Editing a minibinder against a DUF4158 domain-containing protein

The target was a DUF4158 domain-containing protein from an unclassified Pseudovibrio.

Target sequence: MDQTFSLTWELSFDDLTFINGYNTRTRLGVALQLKHLQHFGYFADEDIQVGEEVLNYLSDQLGGNRPVTFDYNFQSRSARRHMMEIVQYLGFERMSDKHRTQLAHWLRCEHCGHVNAVEELISIAYLWCLEKKVFAPS

Starting binder: MSDIEQIDQAFELIKEEILASGNPKLIKIAEDYQRFIEENEIDDEEERLEKFGKFLKKGLKVLHS

Structure prediction before any mutation:
């Protein structure tokens, strides 16, 4: 297991405390989404999935047994609630009037023309989409 | 301004940045998204938001690969 792999998927004591507040069935899915958002800036789904090795490593840290069962429904209302709670836990709370202001500014004023600008703009737009999805009615 | 109008304006700005970057994987992703939206005439705000979000995720995946 290389060092980058463990730095990405290692669960801290605080992470474990947060995750252990969930039902045992959903903990693996919550752990995946927590680390995926934390290190890649977006949530996983059915089309953007991690390998079995990641799931095994996360499950071992949660005290699970092999073979690992992963039955997380990314489209469920529970998954939407988990996303909101993960965003709050990581301190991305209210993605945020600042991000909306930045997006509105980009819409009106044209961009700065940097490679960093492309990633920042995509990230801002993604966070805007996530806000709309997380705070949507129902 | 509707969510669809905001999505379309955001996409035009993002596409301009993608083209300026010269990144062929990002350019392909943006062109595929635009073609899909135009060919399917997606008018539902929730569905449009979902498709736009998937486009953005693909962009982030390329940038972090």
């Amino acid at each position: 297991m290389d060092q980058t792999f463990s730095l990405t998927w290692e669960l801290s004591f605080d992470d474990l405390t947060f995750i252990n507040g969930y039902n045992t069935r959903t903990r693996l899915g919550v752990a995946l989404q927590l680390k995926h958002l934390q290190h890649f800036g977006y949530f996983a789904d059915e089309d953007i999935q991690v390998g079995e090795e990641v799931l095994n490593y996360l499950s071992d840290q949660l005290g699970g047994n092999r073979p690992v069962t992963f039955d997380y429904n990314f489209q469920s209302r529970s998954a939407r609630r988990h996303m909101m709670e993960i965003v709050q836990y990581l301190g991305f709370e209210r993605m945020s009037d600042k991000h909306r202001t930045q997006l509105a500014h980009w819409l009106r004023c044209e961009h700065c023309g940097h490679v960093n600008a492309v990633e920042e703009l995509i990230s801002i737009a993604y966070l805007w989409c996530l806000e709309k999805k997380v705070f949507a009615p129902s | 301004m509707s969510d669809i109008e905001q999505i379309d304006q955001a996409f035009e700005l993002i596409k301009e940045e993608i083209l300026a970057s010269g990144n062929p994987k990002l350019i392909k992703i943006a062109e595929d998204y635009q073609r899909f939206i135009e060919e399917n005439e997606i008018d539902d705000e929730e569905e449009r938001l979902e498709k736009f979000g998937k486009f953005l995720k693909k962009g982030l995946k390329v940038l972090h690969s």

All structures and binding effects were predicted by computer, and none was measured.

1. The first design made the edit K54M in the binder's third helix, where the lysine had no stable contact with the target. With K54M in place, predicted binding was about the same. The methionine found no lasting partner either, which probably explained why removing the charge mattered little in this setting. The starting binder remained the incumbent, the best design so far.

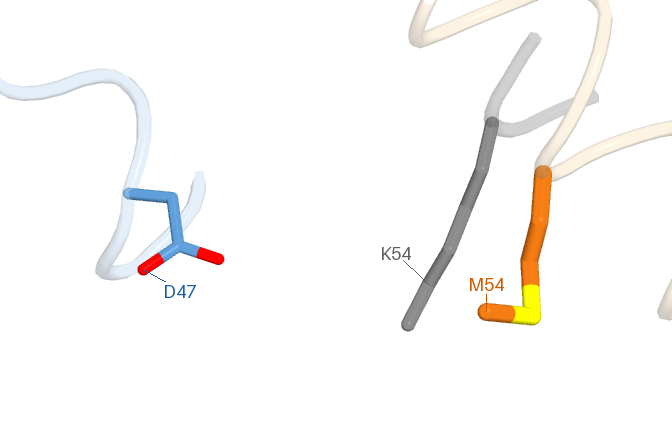
K54M near target D47, with the old side chain in gray, the new one in orange and target residues in blue. The close-ups each come from a single predicted structure, whose polar contacts are dashed; some don't hold up in repeat predictions, and the text doesn't count them.

2. I18V shortened a first-helix isoleucine that only grazed target V118. The edit appeared inconsequential for predicted binding. Valine grazed the same residue, so the missing carbon had apparently contributed little. The edit was not kept.

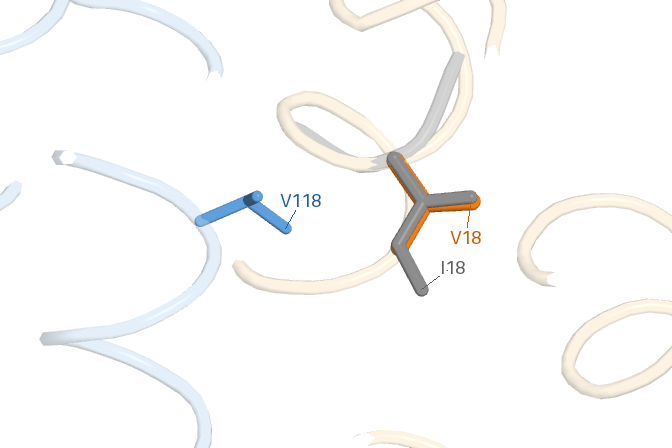
I18V beside target V118, with the old binder overlaid on the new pose.

3. Q9L replaced a first-helix glutamine that had no persistent target contact. Against the target, this variant was predicted to perform on par with the incumbent. Leucine brushed target A104 and R108, and binder L13 gained contact with R108. The new hydrophobic group probably remained too exposed to add much, and it was dropped.

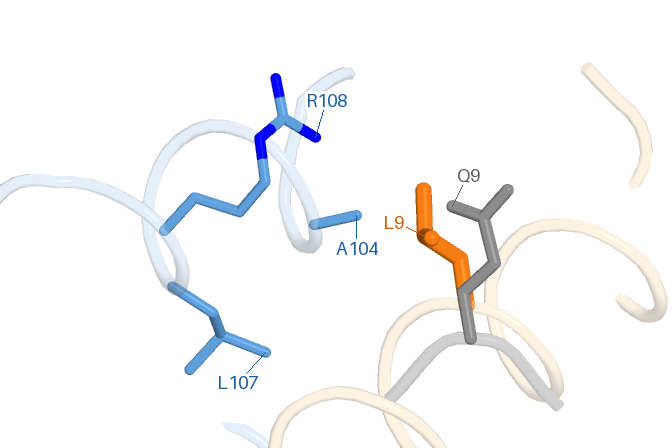
Q9L with target A104, L107 and R108.

4. E17N+L60A changed both binding helices. Binder E17 had hydrogen-bonded to target H111 and lain against H111 and V118, while L60 had rested on target Y42, I122 and Y126. With these edits, predicted binding held steady. N17 touched L121 instead, and A60 retained only Y42. Binder L13, I18 and A20 gained contacts with target L121, V118 and H114, respectively, perhaps offsetting the losses. Neither edit was kept.

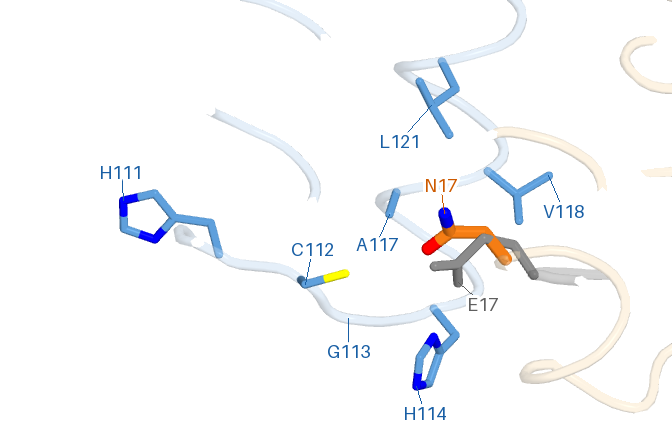
E17N with target H111, V118, L121 and nearby residues.

5. Next came A10Y+E17Q+K57I. Binder A10 had just reached target L103, and E17 had contacted H111 and V118. In the third helix, K57 had lain against target Y42, I48 and Y126, hydrogen-bonded to the F43 backbone and formed a salt bridge with D45. The prediction: binding level with the incumbent. Y10 spread over L103, A125 and W128, Q17 met L121, and I57 kept only Y126. Added aromatic packing may have balanced the lost polar bonds. The incumbent stayed.

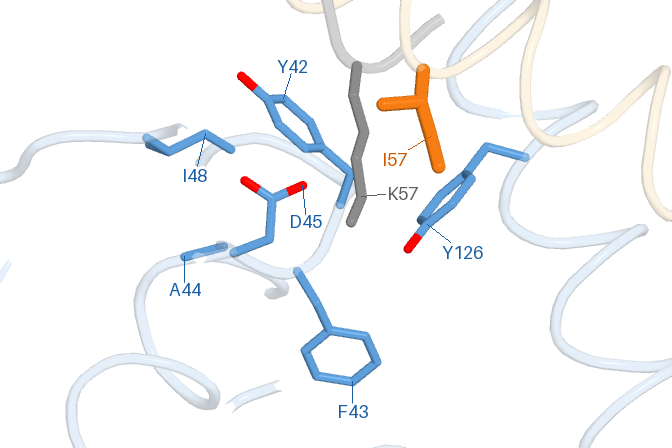
K57I with target Y42, F43, A44, D45, I48 and Y126.

6. L13P+L49K+L60Y replaced three binder leucines. L13 had touched target L107, L49 had met W128, C129 and K132, and L60 had met Y42, I122 and Y126. With these in place, the binder was predicted to bind far worse, and it could not be placed reliably on the target. Proline can break a helix, lysine would bring positive charge near target K132, and tyrosine might crowd its site. Any could have been responsible, and all were discarded.

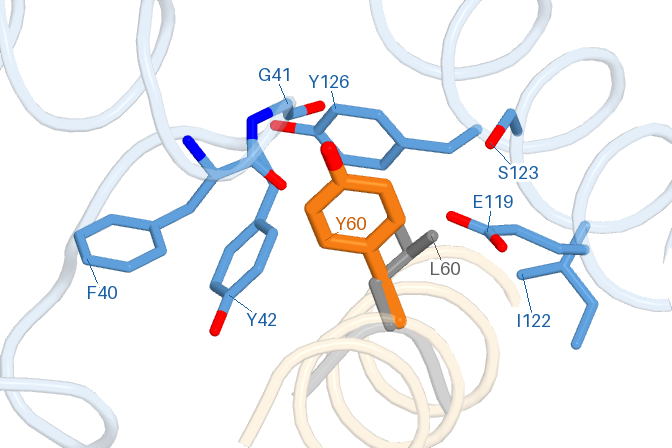
L60Y, overlaid on the earlier design's pose, with target Y42, I122, Y126 and their neighbors.

7. A10L+E17Q revisited the first helix, where A10 had grazed target L103 and E17 had engaged H111 and V118. The pair appeared beneficial to predicted binding. L10 reached target W128 and Q17 lay against V118, although the bond to H111 disappeared, as did binder H64's bond to the target F40 backbone. Covering the tryptophan with a larger hydrophobic group was a plausible gain, but neither edit was tested alone. This design became the incumbent.

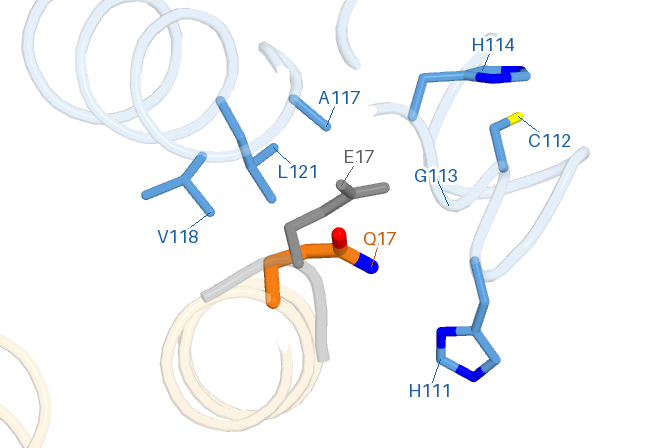
E17Q with target H111, V118, L121 and surrounding residues.

8. L56F enlarged a third-helix leucine seated against target I122, A125 and Y126. This variant was predicted to perform far worse than the incumbent, and it yielded no trustworthy binding arrangement. The rigid ring probably needed more room than existed between the binder and target helices. Leucine was retained.

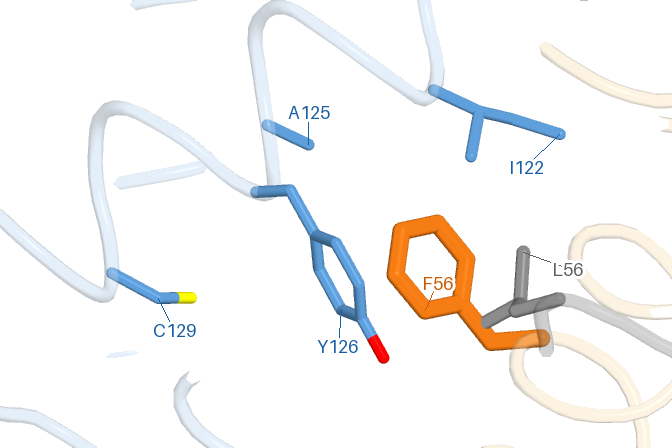
L56F with target I122, A125, Y126 and C129.

9. L49F made the same substitution earlier in that helix, where the leucine had touched target W128, C129, K132 and K133. With L49F, modelled binding was essentially unchanged. The ring kept the first three partners, while binder D3 lost its packing against K132. This site seemed roomier than position 56 but offered no reward for bulk, and the edit was dropped.

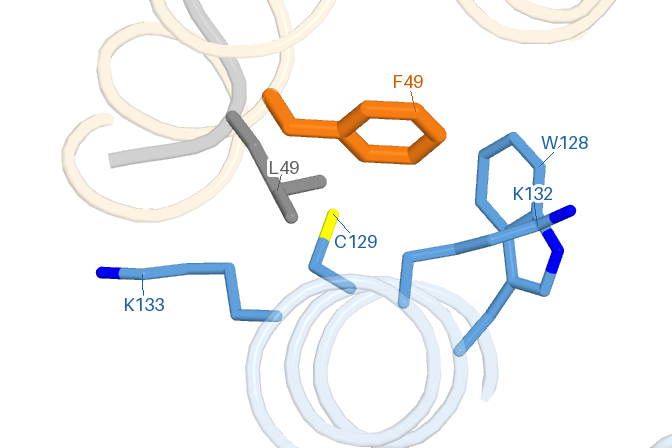
L49F with target W128, C129, K132 and K133.

10. Q9V+L49I introduced two β-branched residues. Binder Q9 had by now been skimming target L107, and L49 still contacted W128, C129, K132 and K133. The computed result: binding comparable to the incumbent's. V9 and binder Q6 settled against L107, but I49 held only C129 and K132, and binder L10 lost W128. Gains and losses may have cancelled, and neither edit went forward.

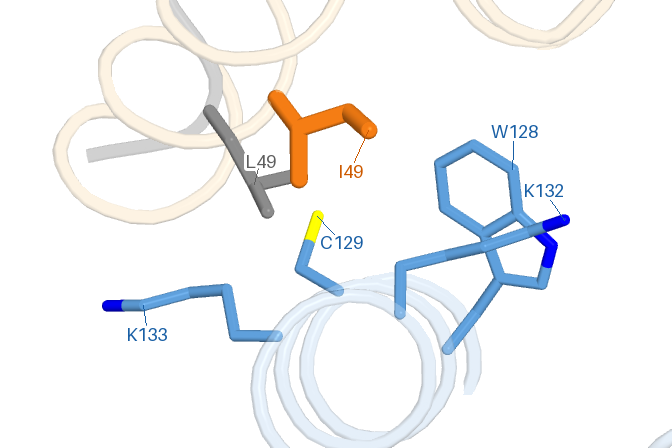
L49I with target W128, C129, K132 and K133.

11. In I7R+E16D+E50P, binder I7 had rested on target W128, E16 had lacked a regular partner, and E50 had just reached target K133. With these edits in place, predicted binding was much poorer, and no dependable pose emerged. Arginine put a charge at a hydrophobic contact, while aspartate and especially proline tend to destabilize helices. Their effects could not be separated, and the incumbent stood.

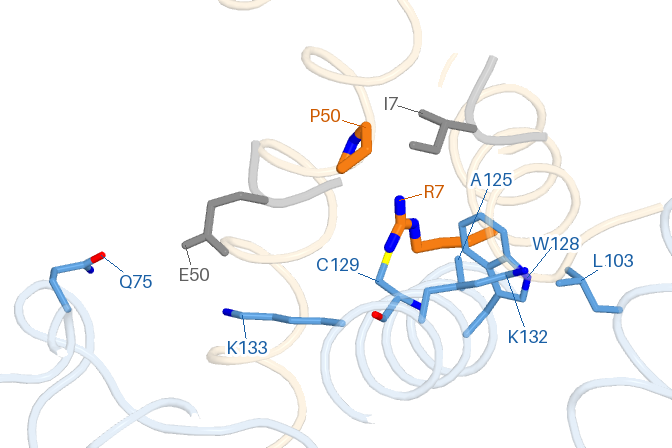
I7R and E50P, overlaid on the earlier design's pose, with target residues including W128, K132 and K133.

12. I7M changed the same binder isoleucine, which lay on target W128. The edit appeared neutral for predicted binding. Methionine preserved that contact, binder Q6 gained a hydrogen bond to W128, and binder L49 lost target K133. One hydrophobic side chain seemed to cover the ring about as well as the other. Isoleucine stayed.

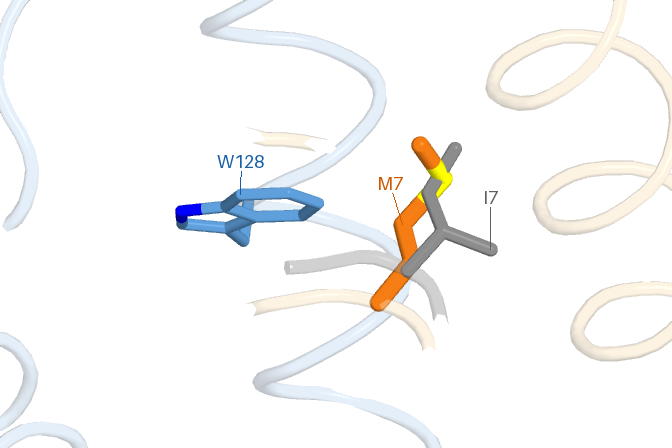
I7M beside target W128.

13. Q6M+G53A+L56A followed. Binder Q6 had touched target W128, G53 had grazed Y126 and C129, and L56 had contacted I122, A125 and Y126. Against the target, this variant was predicted to outperform the incumbent. M6 spanned L107 and W128, A53 met C129, and A56 kept Y126. Binder F52 gained target A125 and K54 formed a salt bridge with target D47, though binder L60 and K61 each lost a contact. Less bulk at 56 may have let the helix seat better, and alanine favors helices more than glycine, but no edit was isolated. All three entered the new incumbent.

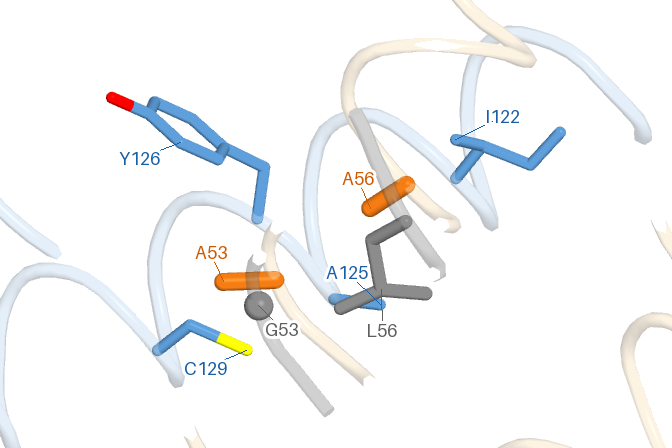
L56A and G53A with target I122, A125, Y126 and C129.

14. K54M was tried again, now on a binder whose K54 touched target D45 and D47 and formed a salt bridge with the latter. With K54M, predicted binding improved greatly. M54 itself only brushed target A136 and S138. However, binder F52 gained W128, and K57 gained packing and a backbone hydrogen bond at A136, while K57 lost I48 and binder L49 lost C129 and K133. Releasing the salt bridge may have let the helix shift favorably, although the contacts did not fully explain so large a gain. The contrast with design 1 showed that an edit's value can depend on the rest of the binder. This became the incumbent.

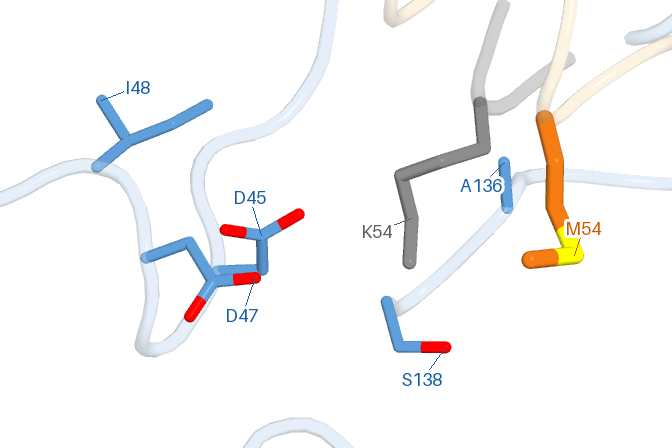
K54M with target D45, D47, I48, A136 and S138.

15. F52I+H64Y altered the third helix. Binder F52 had covered target A125, W128 and C129, while H64 had touched Y42 and hydrogen-bonded to E119. The prediction: binding far below the incumbent's. I52 retained only C129, whereas Y64 kept the E119 bond and lay against F40 and E119. Binder L10, L13 and Q17 also lost contacts. Removing the broad ring at 52 seemed the likelier cause, though this was not tested separately. Both edits were rejected.

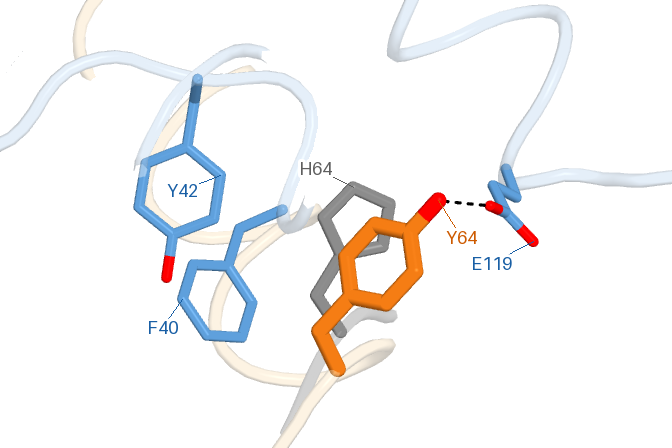
H64Y with target F40, Y42 and E119.

16. A53I enlarged the binder alanine facing target C129. With A53I in place, the binder was expected to bind worse. I53 touched C129 and K133, and binder L49, K57 and L63 each gained a contact, but L49 and F52 both lost target W128, and Q17 lost V118. The branched side chain may have levered the helix away from the tryptophan. Alanine was kept.

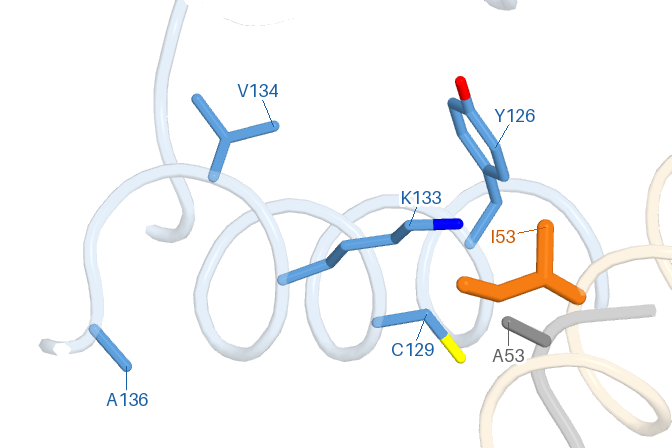
A53I with target Y126, C129, K133, V134 and A136.

17. In A20V+K57N+L60R, binder A20 had skimmed target V115, and L60 had lain among Y42, I122, S123 and Y126. K57 had touched target Y42, Y126 and A136, bonded to the F43 and A136 backbones, and paired with D45. The set appeared strongly detrimental to predicted binding. V20 had no lasting contact, N57 kept only packing on A136, and R60 held only Y42 and Y126. Binder L10 also lost W128, and H64 lost its E119 bond. Shortening the lysine while adding charge at a largely hydrophobic site plausibly did the damage. None was kept.

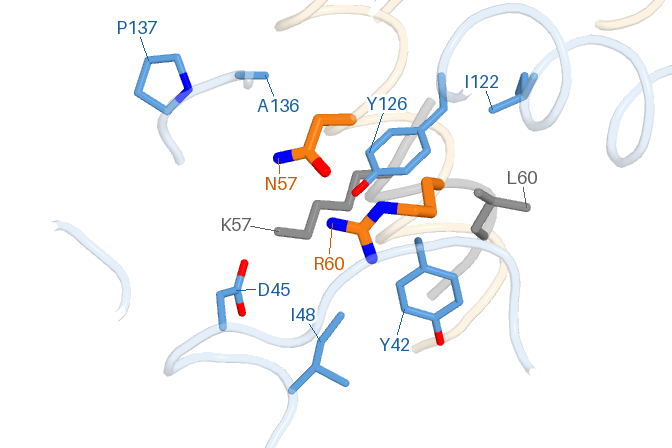
L60R and K57N with target residues including Y42, D45, I122, Y126 and A136.

The best design overall was design 14, carrying Q6M+A10L+E17Q+G53A+K54M+L56A. It had a confidently modelled interface and was predicted to bind far better than the starting binder.

Final binder: MSDIEMIDQLFELIKEQILASGNPKLIKIAEDYQRFIEENEIDDEEERLEKFAMFAKKGLKVLHS

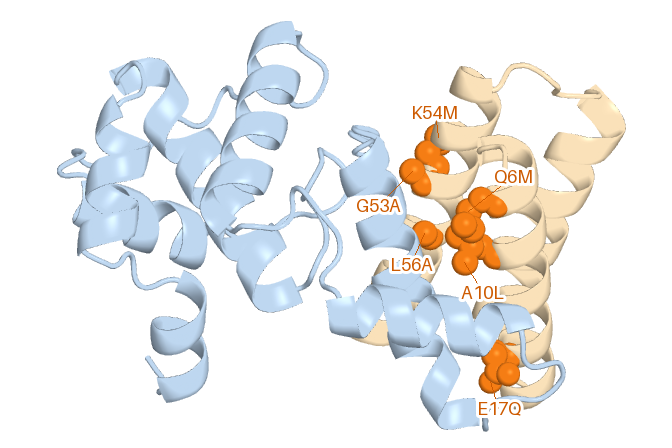
The final complex, with the target in pale blue, the binder in pale orange and side chains that differ from the start as orange spheres.

The predictions favored a binder whose first and third helices covered the target's hydrophobic surface around W128. Binder M6, I7, L10, L49 and F52 surrounded that tryptophan, while L13, I14 and Q17 extended the interface toward target L121, I122 and V118. Positions 7 and 49 accepted other hydrophobic residues, and position 52 seemed best left aromatic. Facing target C129 and Y126, the predictions favored alanine at 53 and 56, with methionine at 54 in that setting.

The favored design also kept leucine at 60 and polar partners at the margins: binder D3 with target K132, K57 with D45 and the nearby loop backbones, and H64 with E119. The alterations to K57 and L60 in designs 4 and 5 were tolerated alongside other edits, so neither residue was shown to be indispensable. The clearest thing to avoid was bulk at 53 or 56. On the weaker evidence of combined edits, the predictions also argued against prolines in the binding helices and positive charges at 7, 49 or 60.